Designing a minibinder against ribosomal protein eS17

An arginine projected from a helix of the target, an Asgard group small ribosomal subunit protein eS17, and met acidic side chains on a 93-residue minibinder. Nothing was tested at the bench: all structures and effects on binding were computed predictions.

Target sequence: MGSIRPTYIKAAARRLMQYYPDEFTDDFETNKRLVEQYTDVQTKTVRNRIAGYLVRLVKQEVAEKEAEIDQTGEEVLDDMDF

Starting binder: PPLIKIILIYRIKIIEKIEEAIEERKQKKNKKHGQQQQEQEQEIIRIERMAERIYRRMEEALEAVDRGDDDEALRIMRIVEEDFEIFLRFINQ

Computed backbone of the complex, before any changes:
Amino acid sequence: MGSIRPTYIKAAARRLMQYYPDEFTDDFETNKRLVEQYTDVQTKTVRNRIAGYLVRLVKQEVAEKEAEIDQTGEEVLDDMDF
Amino acid sequence: PPLIKIILIYRIKIIEKIEEAIEERKQKKNKKHGQQQQEQEQEIIRIERMAERIYRRMEEALEAVDRGDDDEALRIMRIVEEDFEIFLRFINQ
Repeated sequence: MGSIRPTYIKAAARRLMQYYPDEFTDDFETNKRLVEQYTDVQTKTVRNRIAGYLVRLVKQEVAEKEAEIDQTGEEVLDDMDF
Repeated sequence: PPLIKIILIYRIKIIEKIEEAIEERKQKKNKKHGQQQQEQEQEIIRIERMAERIYRRMEEALEAVDRGDDDEALRIMRIVEEDFEIFLRFINQ
């Protein structure tokens, strides 16, 4: 039963990803430790919610990078200008 | 940079304090009936509105940092500090 709206948790997680790029992982326990380290958070509920959303953001970032690579390769093969 | 870290740490402290205040009042609401329960619910709504204003302003401060305008970010953060002080006085009544 959280008292804080999910939007504030998501915004905090997005800023952590922005300012500490390539630091967070898809492992929840690792992200919990990193959130404690970078924010000095004292509340387990707040820590866990931020760390959980960070997992989702990392997975989304990986998926976006993989789609970008596939798209670039497909464009080269599909168009023969000469 | 030290400014970004200070803002991130302060944001988390604000979130923790607001969540504590809301949770405490939800527990009090659950022990009340009728008009007293409605009054407690109105207090919770007011706390959430104060929190939303503070969070929005903190995003504006970070947006200013992102575009390199540290002076504007500091100006906004002074307003955030004032708004948070008002919030703390409200919940400690």

The binder's first helix lay along target Y19, T39, V41 and V46, while its second faced target Y8 and that arginine, R15. Each candidate was made from the best design so far, called the parent sequence, and compared with it.

The first candidate carried N92A, at a third-helix position with no lasting target contact. Modelled in complex with the target, it was seemingly a stronger binder, and it became the parent sequence. The alanine made no steady contact either. Binder E19 now rested against target R5, but the contacts did not clearly explain the gain.

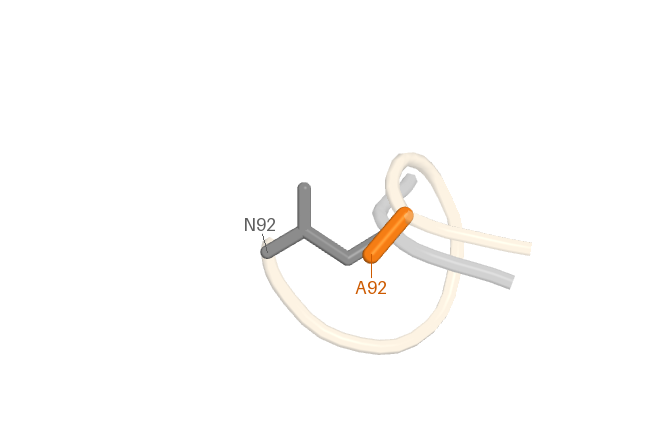
N92A, with the old side chain gray and the new one orange; target residues, blue in other close-ups, were too distant to draw. The close-ups each come from a single predicted structure, whose polar contacts are dashed; the text follows the consensus of the predictions, so the two can differ.

K5R and I12V came together in the first helix, where K5 grazed target Y20 and Y38 and I12 lay against target T39 and V41. The pair likely favored complex formation and was kept. Binder R5 hydrogen-bonded to the backbone of target Q37, and the smaller V12 retained the isoleucine's partners. Either mutation could have been responsible.

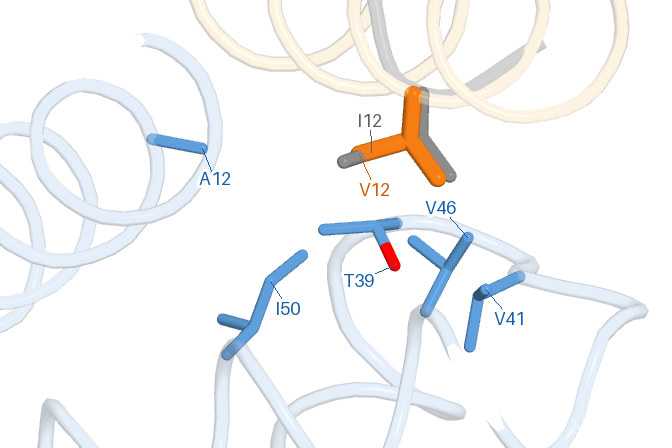
I12V among target A12, T39, V41, V46 and I50.

E16R and E59R reversed two charges. Binder E16 nestled among target V41, Q42, T43 and V46, hydrogen-bonding to the Q42 and T43 backbone and the T43 side chain, while binder E59 formed a salt bridge with target R15. Binding was expected to be far weaker than the parent sequence's. No reliable pose emerged. Arginine probably could not replace glutamate as a hydrogen-bond acceptor, and might also have repelled R15.

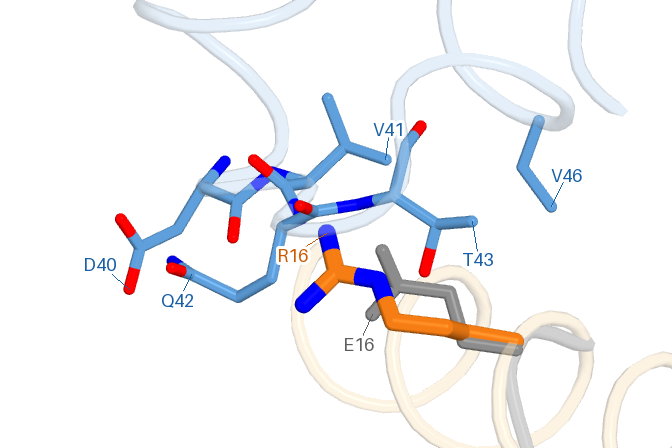
E16R laid onto the parent's pose, near target V41, Q42, T43 and V46.

L8Y altered a first-helix leucine touching target Y19, and E16L replaced the same hydrogen-bonding glutamate. Bearing both, the binder was predicted to bind much less strongly, and it could not be placed with confidence. Both candidates mutated at position 16 lacked its carboxylate, a plausible shared cause, although neither isolated it.

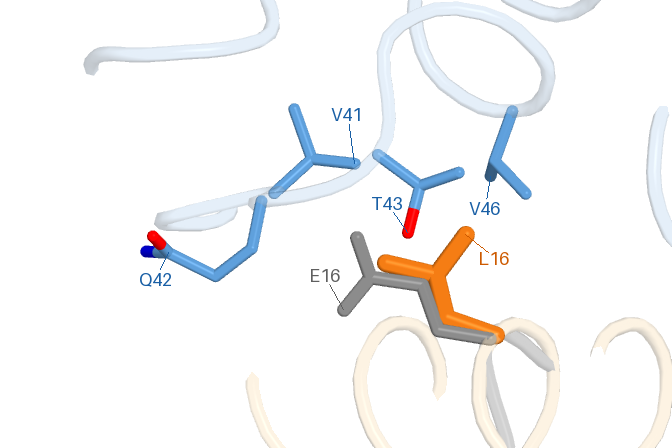
E16L laid onto the parent's pose, beside target V41, Q42, T43 and V46.

R5F changed the arginine bonded to target Q37, and E19M a first-helix glutamate that hydrogen-bonded to target Y8 and paired with target R49. The modelled candidate was seemingly a far weaker binder. Its placement was uncertain, perhaps because neither nonpolar replacement could supply those polar links.

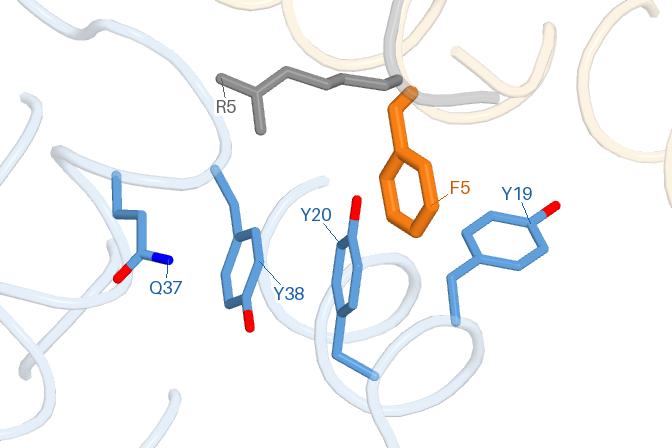
R5F laid onto the parent's pose, near target Y19, Y20, Q37 and Y38.

L62W, made alone, enlarged a second-helix residue lying against target R15 and Y19. It likely disfavored complex formation by a wide margin. Tryptophan touched the same residues, so the contacts offered no explanation, though its rigid ring may have fitted poorly where leucine had sat.

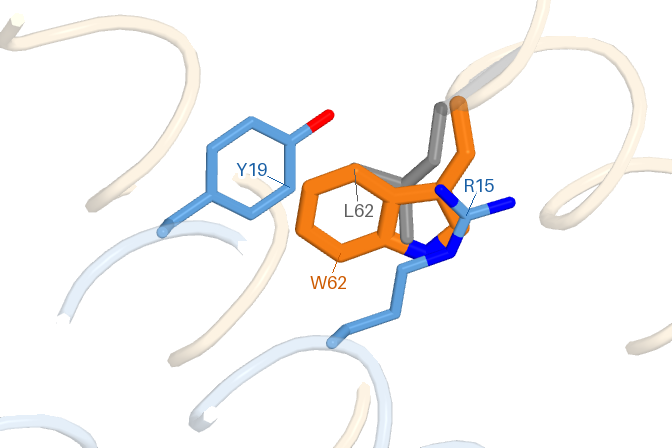
L62W against target R15 and Y19.

E48L replaced a second-helix glutamate resting on target I4. Expected binding was about on par with the parent sequence's, and the mutation was not kept. The leucine only brushed target M1, while binder I15 gained contact with target I4 and I9, and binder I18 with target I4. These shifts may have balanced out.

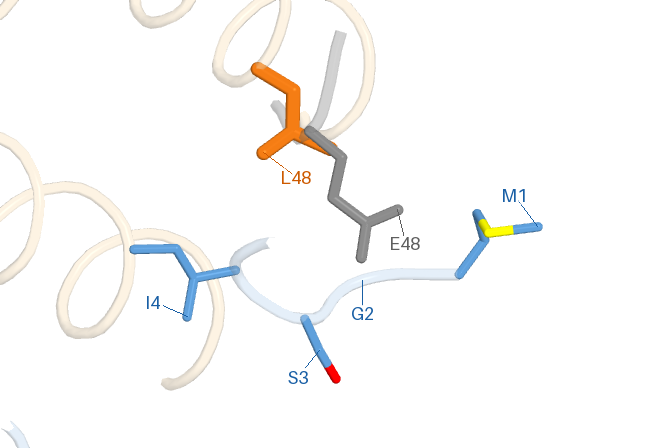
E48L near target M1, G2, S3 and I4.

I15V shortened a first-helix residue touching target Y8 and V46, and E48R reversed the charge beside target I4. With these mutations, the binder was predicted to bind far less strongly. No dependable arrangement was found. Lost hydrophobic packing, the new positive charge or both could have been the cause.

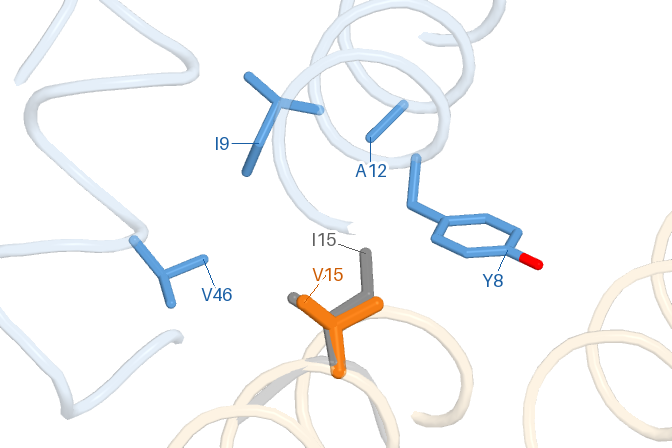
I15V among target Y8, I9, A12 and V46.

I4S changed a first-helix isoleucine lying on target Y19, and E63W a second-helix glutamate just within reach of target R15. In the modelled complex, this candidate was seemingly a weaker binder. Serine still touched Y19, and tryptophan only skimmed R15. Elsewhere, binder L8 gained packing, but binder R5 lost its bond to target Q37, binder R11 left target A12, and binder L62 left target Y19. The losses possibly outweighed the gains.

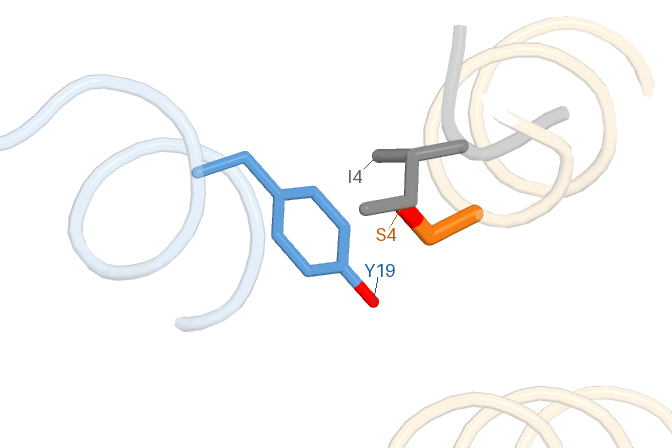
I4S beside target Y19.

D66K replaced a second-helix aspartate that formed a salt bridge with target R15 and hydrogen bonds with target Q18 and Y19. It likely disfavored complex formation severely. The binder had no convincing pose, presumably because lysine put a positive charge beside R15 and could not accept hydrogen bonds.

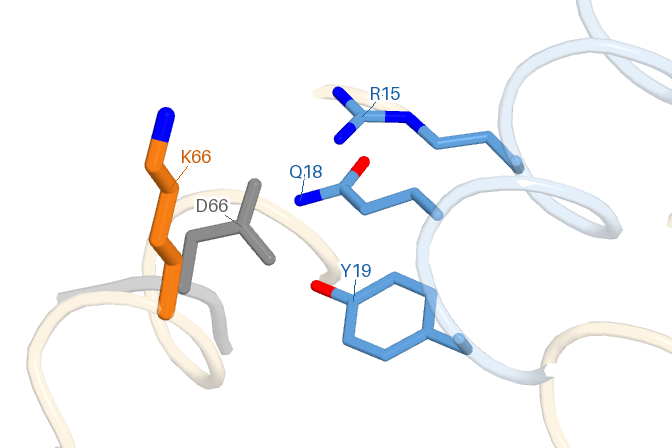
D66K near target R15, Q18 and Y19.

E63D shortened the glutamate at the fringe of target R15, and V65A trimmed a second-helix residue with no steady partner. Binding was expected to be stronger than the parent sequence's, and both were carried forward. Binder D63 formed a salt bridge with R15, and binder D66 settled against target Y19. The shorter acid may have positioned its charge better, though V65A could also have contributed.

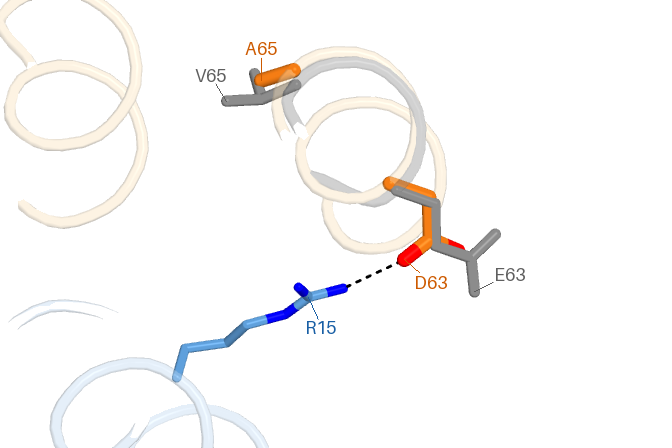
E63D and V65A with target R15.

I9M changed a first-helix residue on target T39, and L62A cut back the leucine against target R15 and Y19. Carrying both, the binder was computed to bind much less strongly. Methionine still met T39, but alanine reached only R15, and binder D66 lost its packing against Y19. Together with L62W, this suggested that position 62 suited a medium-sized side chain, although I9M was not ruled out.

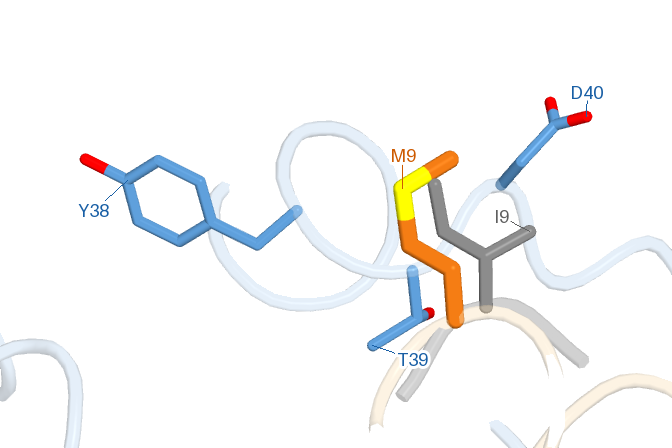
I9M near target Y38, T39 and D40.

I9K changed that same neighbor of target T39, alongside Q40L at a second-helix position without lasting contact. As modelled, the candidate was seemingly no different as a binder, so the parent sequence stayed. Lysine kept the T39 contact and added a salt bridge to target D40, which perhaps only repaid the cost of taking the charges away from water.

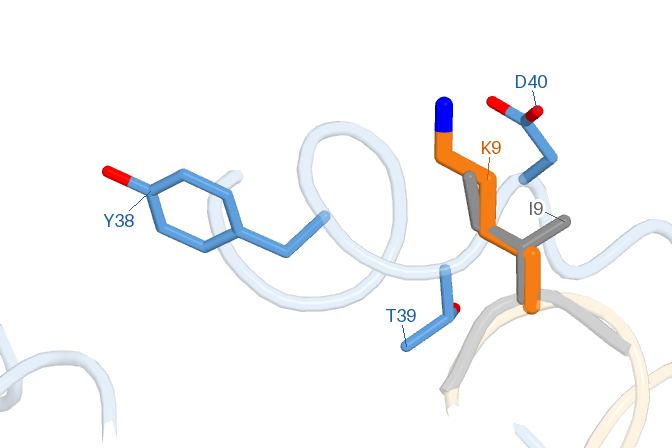
I9K near target Y38, T39 and D40.

D66E lengthened the aspartate engaging target R15, Q18 and Y19 by one methylene group. It likely disfavored complex formation heavily. Glutamate preserved the links to R15 and Q18 but lost both hydrogen bonding and packing with Y19, which binder L62 also stopped touching. Charge alone was apparently insufficient here, and reach mattered too.

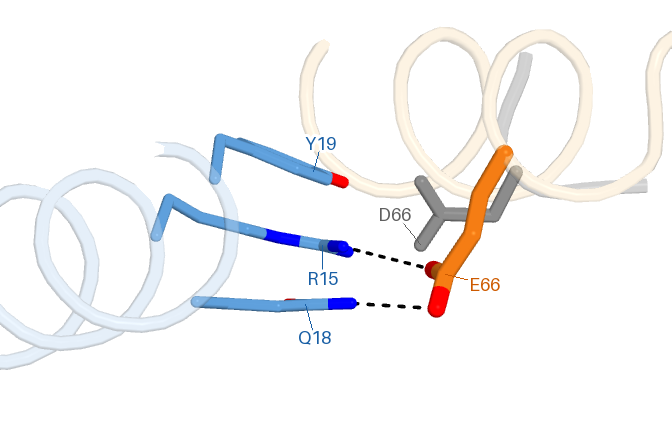
D66E beside target R15, Q18 and Y19.

R11F was paired with E52W. In the first helix, R11 hydrogen-bonded to the backbone of target A11 and touched target A12, but sat near the like charge of target R15; in the second, E52 had no steady partner. Expected binding was stronger than the parent sequence's, and both were adopted. Binder F11 lay against target Y8, A11 and A12, and binder W52 covered target S3, I4 and T7. Added aromatic packing and relief of repulsion were both plausible reasons.

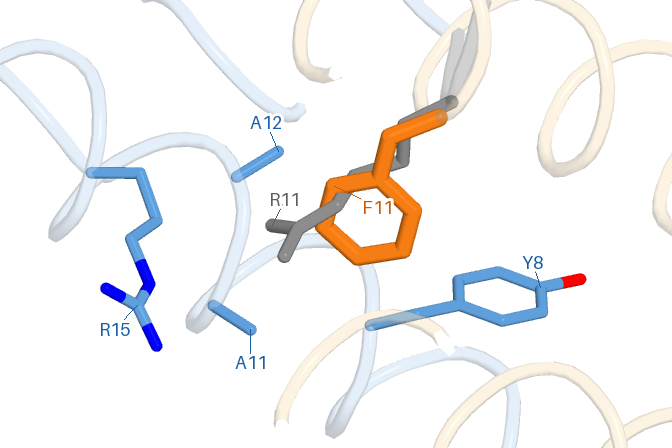
R11F among target Y8, A11, A12 and R15.

E41Q, at a second-helix position lacking stable contact, was combined with E48L beside target I4. So mutated, the binder was predicted to bind far less strongly. Leucine still touched target I4, but binder A51 no longer did, binder W52 left target S3, and binder E23 lost its salt bridge to target R5. Since E48L had been roughly neutral earlier, the cause may have been E41Q or the changed surroundings, which now included W52.

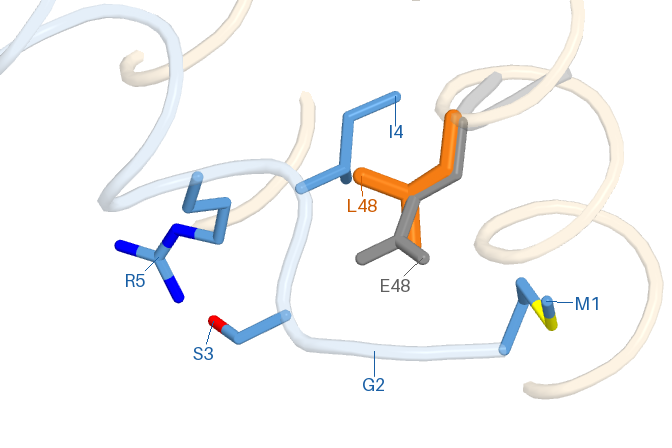
E48L near target M1, S3, I4 and R5.

I45V trimmed a second-helix residue with no persistent contact, and E48D shortened the glutamate on target I4. Binding was expected to be roughly level with the parent sequence's, and neither was kept. Aspartate retained the packing and hydrogen-bonded to the backbone of target I4, while binder R5 regained its bond to target Q37. The added hydrogen bonds apparently brought little net benefit.

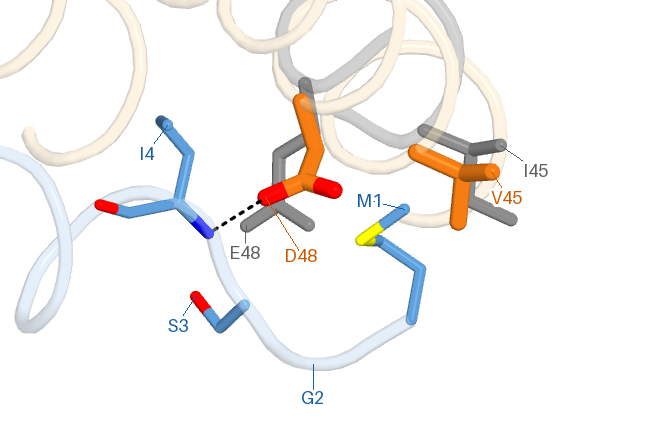
E48D and I45V near target M1, G2, S3 and I4.

The best design overall carried K5R, R11F, I12V, E52W, E63D, V65A and N92A. It had a confidently modelled interface and was predicted to bind far more strongly than the starting binder.

Final sequence: PPLIRIILIYFVKIIEKIEEAIEERKQKKNKKHGQQQQEQEQEIIRIERMAWRIYRRMEEALDAADRGDDDEALRIMRIVEEDFEIFLRFIAQ

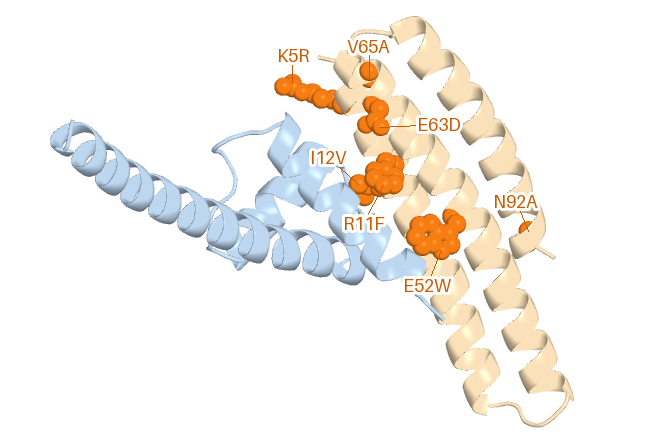
The final complex, with the target pale blue, the binder pale orange and the mutated side chains as orange spheres.

The predictions favored a binder that surrounded target R15 with acids at positions 59, 63 and 66. The clearest evidence, from single mutations, supported aspartate at 66 and leucine at 62, both also touching target Y19. Paired mutations suggested keeping glutamate at 16 for the target's Q42 and T43 loop, and at 19 for target R5, Y8 and R49.

Between these polar anchors, the favored design offered nonpolar packing through V12 and I15, with aromatic rings at 11 and 52 against the target's N-terminal region. Binder position 9 appeared to tolerate lysine, and 48 either acid. The changes to avoid were placing positive charge near target R15, removing the carboxylates at 16 or 19, greatly resizing 62, and lengthening 66 even with its charge preserved.